# Reading a minibinder's interface with a Treponema protein

The target is a Rho termination factor N-terminal domain-containing protein from Treponema, and the sequence shown may be one domain of it.

Target sequence: MSKKYVVAEGFAFTSGGIILNEGDEITAENFGGNEDVFKAAIADKKIVESSELADEKKEDDKSSGKNPLEKLNKKELEDLAAKLNLETEGKKKEEIFASVKSFIGEYISKSAEASDEQIKEFAVIFGVEVEGKTKAEIVAALNELQK

Starting minibinder, 94 residues: SEEEEAEIRAVRRLLRRARVVFNALAFLAEYGDSEETLRIARRAGRNLRRKIRRYRRRFPNAPELRELFDYLSPERINAVISLAERRLRELRAQ

The site is mostly helical. It combines the target's hydrophobic L84, F103, Y107, F122 and I125 with its charged K83, E106, K110, E113 and E121, plus a loop bearing N85, L86 and E87. The binder meets it with its first two helices and the loop between them.

All structures here are predicted, and every binding outcome is inferred from them, never measured. Each mutant is made from the current lead, initially the starting design, and mutations always refer to the binder.

## Helix 1 and its neighbours

Is the N23Y, R43H mutant predicted to improve on the starting design? No, it is a step backward. Binder N23 hydrogen-bonds to target E121, whereas tyrosine rests against target Q118. On helix 2, histidine still touches target E87 but loses arginine's salt bridge, and the pose shifts. Trading two polar pairings for simple contact may explain the decline.

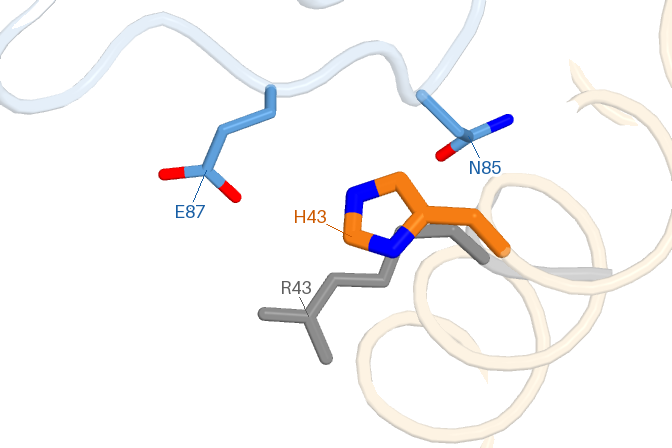
R43H near target N85 and E87, with the old side chain gray, the new one orange and target residues blue. In every panel, a dashed line is a polar contact in that particular model; the description keeps to bonds found in a majority of the models.

What do R13A and S34H do to predicted affinity? They reduce it sharply. Binder R13, on helix 1, has no consistent partner, and S34, in the loop, only grazes target E106. Yet the mutant cannot be placed reliably on the target, a result these contacts do not explain.

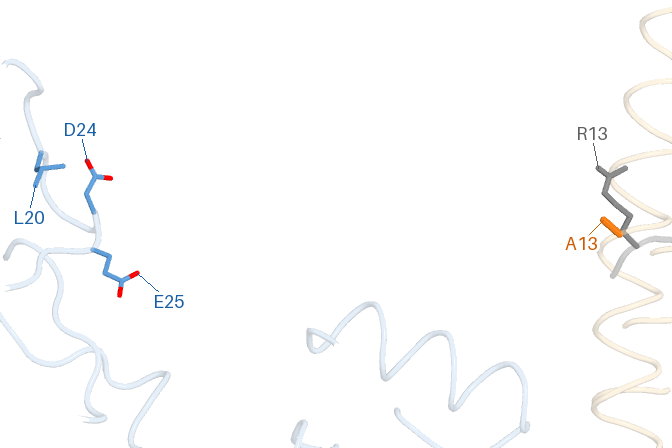
R13A, shown with target L20, D24 and E25.

Is the E3D, L28A mutant expected to bind better, worse or the same? Far worse, with no dependable pose. On helix 1, E3 has no lasting target contact, but L28 lies against target F103, E106 and Y107. Leucine suits aromatic neighbours, and alanine probably cannot reach them, although the two mutations are not tested separately.

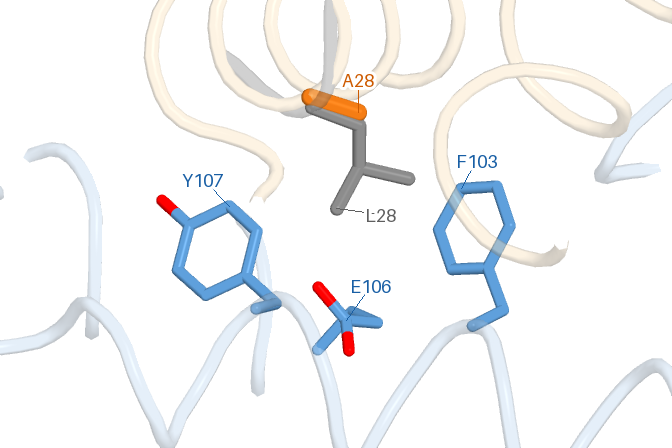
L28A overlaid on the earlier pose, with target F103, E106 and Y107.

Would E7L with V21W be an improvement? No, predicted binding falls steeply and the binder's placement becomes uncertain. Both sit on helix 1, where E7 makes no regular contact and V21 nestles against target L84. Valine is a compact partner for that leucine, and tryptophan's double ring may simply be too large.

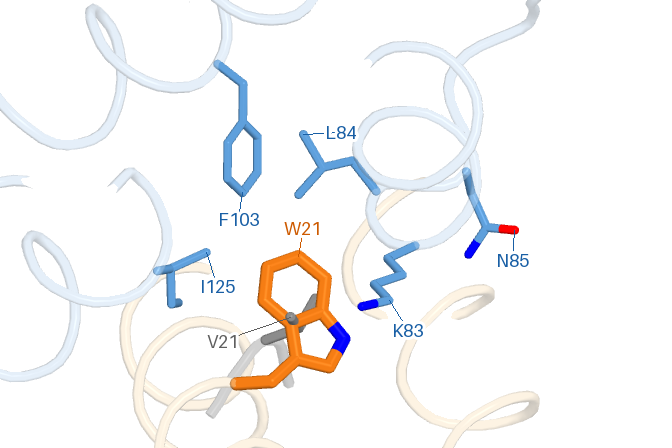
V21W among target K83, L84, N85, F103 and I125.

How does modelled affinity respond to D33Y and K51S? It drops a long way, and no convincing complex emerges. In the current lead, loop residue D33 forms a salt bridge with target K110, while K51 on helix 2 hydrogen-bonds to target N85. Tyrosine lacks the charge for the first link and serine probably lacks the reach for the second, so either could be responsible.

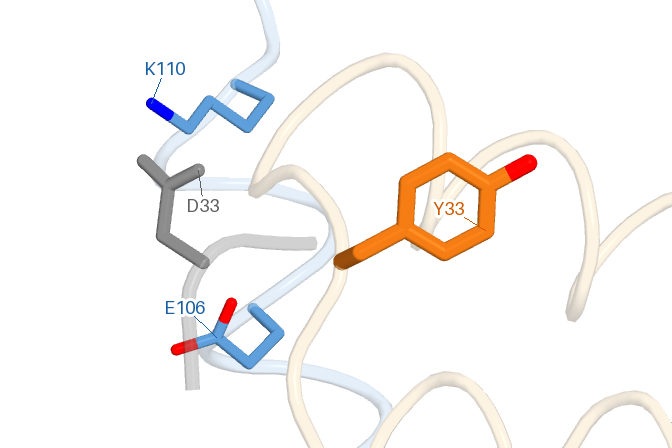
D33Y overlaid on the earlier pose, with target E106 and K110.

Where does R13K with A24T rank: above, below or level with the current lead? Far below in predicted binding, with no settled pose. R13K keeps the charge at a position without a steady partner. Binder A24, however, tucks its methyl group among target F103, Y107 and F122, where a branched, polar threonine plausibly fits poorly.

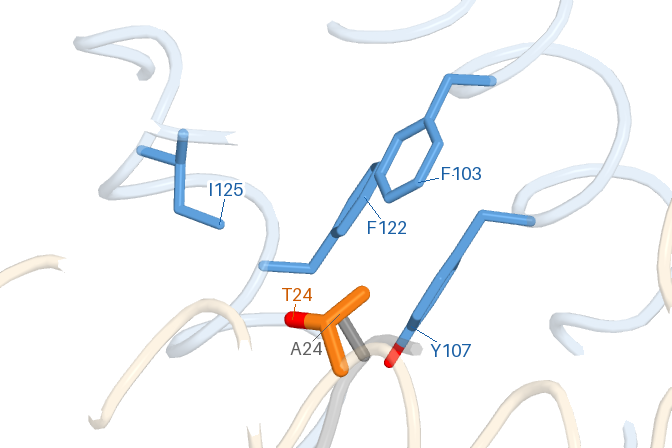
A24T beside target F103, Y107, F122 and I125.

Do R17F and V21Y advance on the current lead? No, they are a large predicted setback, leaving the pose unresolved. These helix 1 positions ordinarily touch target K83 and L84, respectively. A second aromatic at position 21 strengthens the suspicion of crowding, though F17 may contribute.

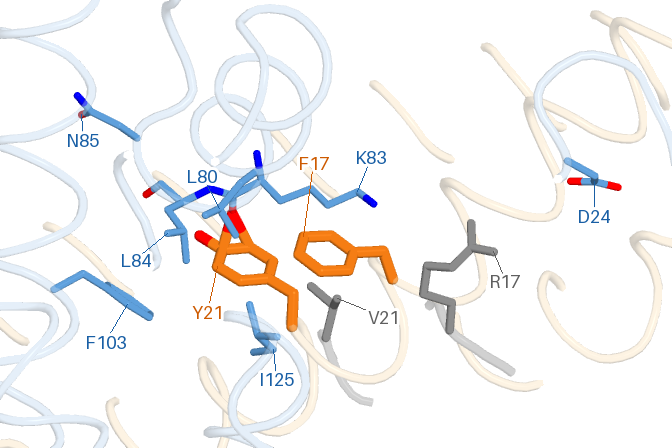
V21Y and R17F, with target residues including K83, L84, F103 and I125.

What happens to computed affinity with A24L and F27H? It falls heavily, and the binder finds no reliable position. Leucine adds bulk where A24 meets the target's aromatic rings, and since it is nonpolar, size is the likely problem it shares with threonine. Histidine also puts a more polar ring where F27 lies across target Y107, K110, E113 and A114.

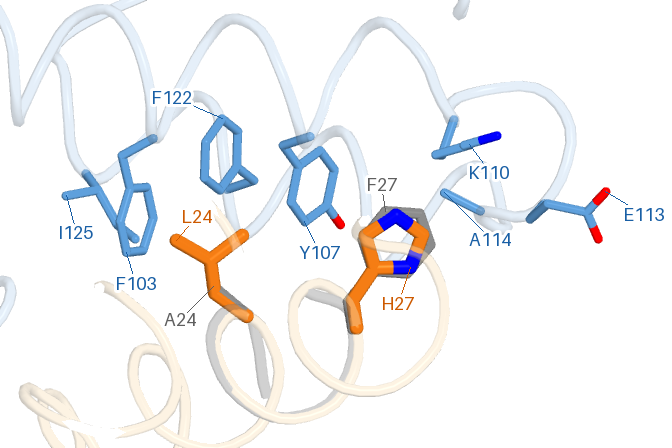
F27H and A24L overlaid on the earlier pose, with target residues including F103, Y107, K110 and F122.

## Across the two helices

Is the F27L, A44L mutant better, worse or the same? It is predicted to bind far better and becomes the current lead. Binder L27 keeps phenylalanine's partners, target Y107, K110, E113 and A114, so touching them requires no ring. On helix 2, L44 reaches target L86 and F103, where alanine met N85.

The pose shifts, bringing binder R17 against target I125. Meanwhile, binder N23, A24 and L28 lose their contacts with target E121, F103 and Y107, respectively. Leucine at 27 may let the helix settle more comfortably, but this pair alone cannot assign the credit.

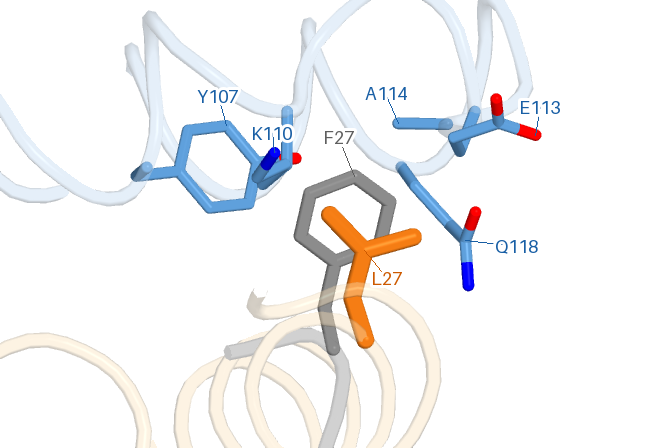
F27L with target Y107, K110, E113, A114 and Q118.

Should we expect a gain from E7Y and T37K? No, modelled binding is much weaker, with no trustworthy pose. Binder E7 still lacks a steady partner, but T37 on helix 2 now hydrogen-bonds to target E106. Lysine might seem a natural match for glutamate, yet its long chain may not fit where a short hydroxyl-bearing one does.

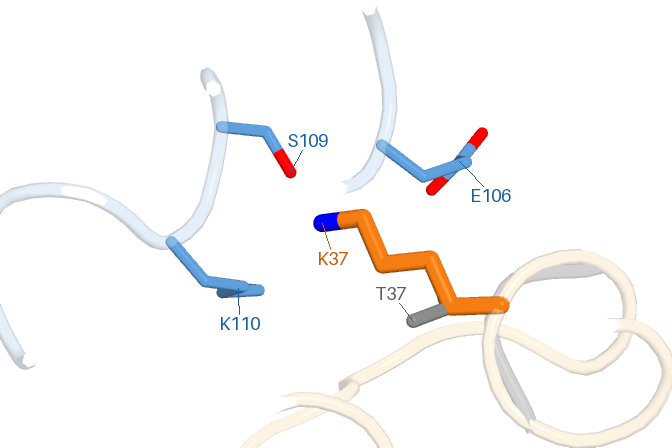
T37K overlaid on the earlier pose, with target E106, S109 and K110.

What do R17K and E36W do to expected affinity? They lower it greatly. Binder K17 still touches target K83 but loses arginine's contact with I125. On helix 2, E36 only brushes target S102 and E106, while tryptophan presses against both and against F103. More contact need not help: the ring may intrude, or the lysine may be the costly change.

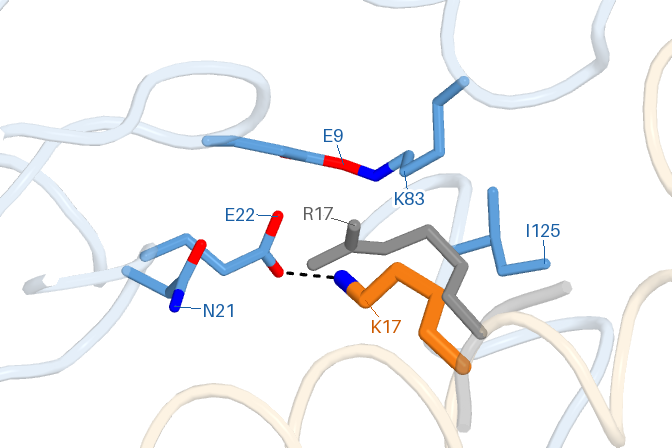
R17K with target E9, N21, E22, K83 and I125.

Does L27F with D33I leave predicted binding stronger, weaker or unchanged? Much weaker. Phenylalanine touches the same target residues as leucine, but isoleucine gives up the salt bridge to target K110 and scarcely reaches E106. The binder shifts, regaining its hydrogen bond to target E121 while losing contacts with I125 and L86 and the bridge to E87. Both the missing charge and the restored ring are plausible causes.

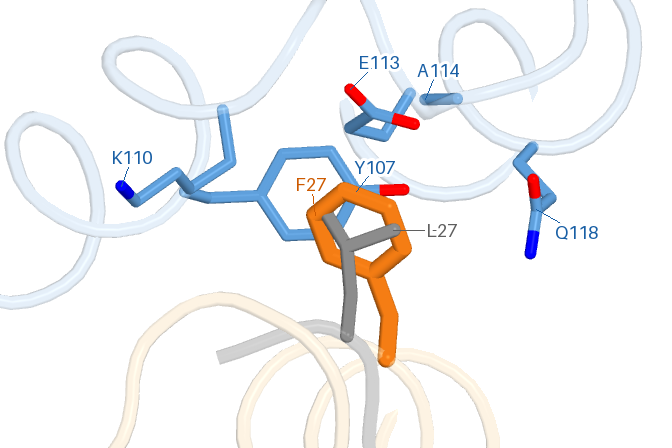
L27F with target Y107, K110, E113, A114 and Q118.

Is the L14Q, L44A mutant an improvement? Yes, it is predicted to bind better, and both mutations carry forward. On helix 1, Q14 lightly touches target A54 and E56, where leucine had no steady contact. Binder A44 leaves target L86 and F103 and returns to N85. As the pose shifts, binder A24 recovers target F103, and binder R43 touches target E87 without a salt bridge.

Leucine at 44 thus appears dispensable. That points toward F27L as the source of the earlier gain, although L14Q prevents a clean comparison.

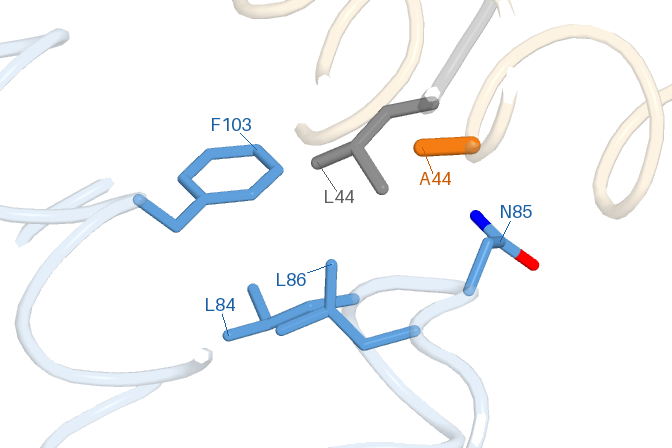
L44A with target L84, N85, L86 and F103.

## Around target E106 and along helix 1

What effect do V20I and E36K have on predicted affinity? They leave it about the same, so neither is kept. Isoleucine meets target E121 and I125 just as valine does. Binder K36 retains glutamate's hydrogen bond to target S102 and adds a salt bridge to E106, while binder Y31 loses a backbone hydrogen bond to target K110. These changes may cancel, or each may matter little.

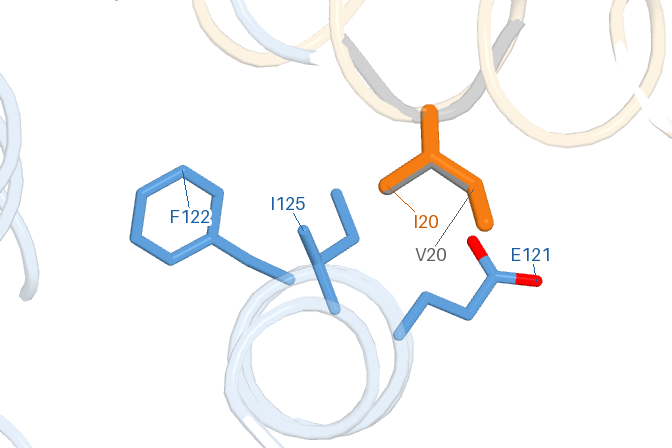
V20I beside target E121, F122 and I125.

Is R17I with T37S better, worse or level? Better in predicted binding, making this mutant the current lead. Binder I17 loses target I125 but still touches K83, now without placing a positive charge beside it, which probably relieves repulsion. Serine preserves threonine's hydrogen bond to target E106.

Elsewhere, binder V20 gains target F122 and binder S34 hydrogen-bonds to target E106, while binder Y31, I40 and R43 each give up an interaction. Either mutation could contribute to the gain.

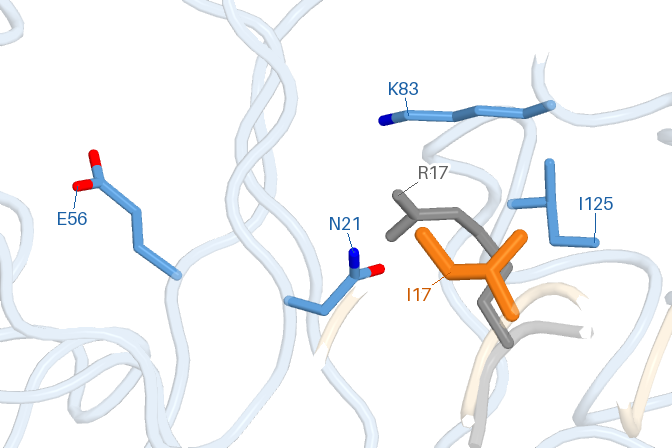
R17I with target N21, E56, K83 and I125.

Are L28V and Y31Q a step forward? No, they are predicted to be a long step back. On helix 1, V28 still meets target E106, and Q31 still meets target K110 and E113. However, binder S34 loses its hydrogen bond to target E106, and binder E36 loses contact with that same glutamate. The smaller side chains may cover this surface less fully and support the nearby loop less well.

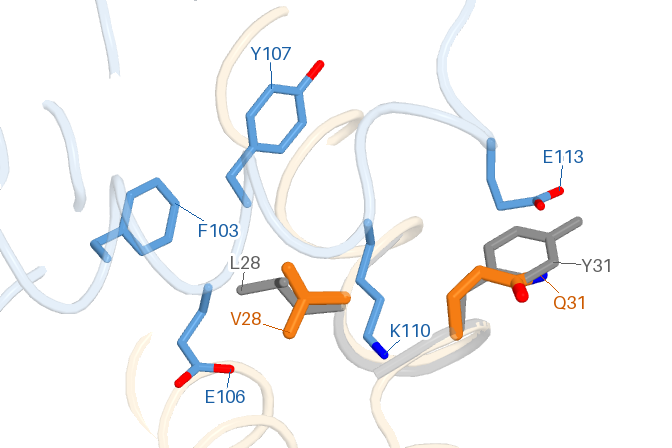
Y31Q and L28V with target F103, E106, Y107, K110 and E113.

What becomes of computed affinity with R13V and E36R? It hardly moves, and the current lead stays. Neither residue at binder position 13 holds a target contact. Arginine at 36 trades the hydrogen bond to target S102 for a salt bridge with E106, and binder R43 again bridges to target E87. As with K36, extra charge pairing brings no clear reward, perhaps because water competes for these groups.

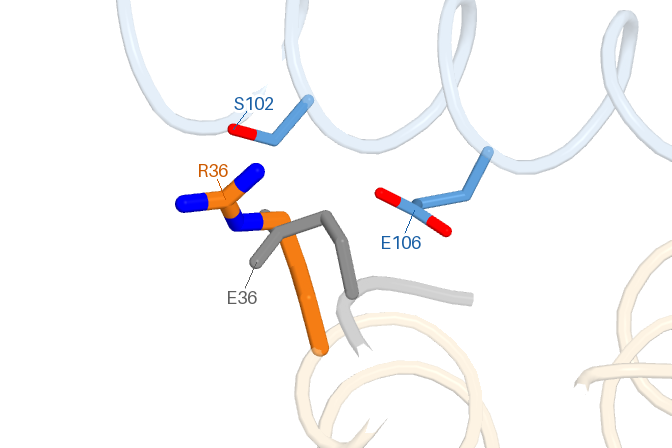
E36R beside target S102 and E106.

## The whole interface

The best design overall is the R17I, T37S mutant, which also carries L14Q and F27L and has alanine back at 44. It is predicted to bind far better than the start, with a confidently modelled interface.

Final sequence: SEEEEAEIRAVRRQLRIARVVFNALALLAEYGDSEESLRIARRAGRNLRRKIRRYRRRFPNAPELRELFDYLSPERINAVISLAERRLRELRAQ

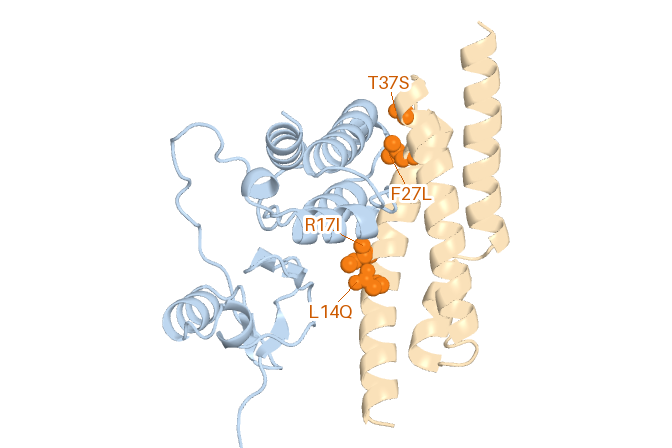
The final complex, with the target pale blue, the binder pale orange and side chains that differ from the start as orange spheres.

So what does this target want? Because the mutations come in pairs, preferences at single positions remain inferences. On binder helix 1, the predictions favor a closely fitted hydrophobic face: valine or isoleucine at 20 against target I125, valine at 21 against target L84, and alanine at 24 among target F103, Y107 and F122. They also favor leucines at 27 and 28, tyrosine at 31, and uncharged isoleucine at 17 beside target K83.

Around that face, they favor specific polar partners: binder D33 for target K110, short hydroxyl-bearing residues at 34 and 37 for target E106, and binder K51 for target N85, with alanine sufficient at 44. They disfavor aromatics at 21, anything larger than alanine at 24, a shortened side chain at 28, loss of the charge at 33 and lysine at 37. An added salt bridge at 36 offers no evident predicted benefit.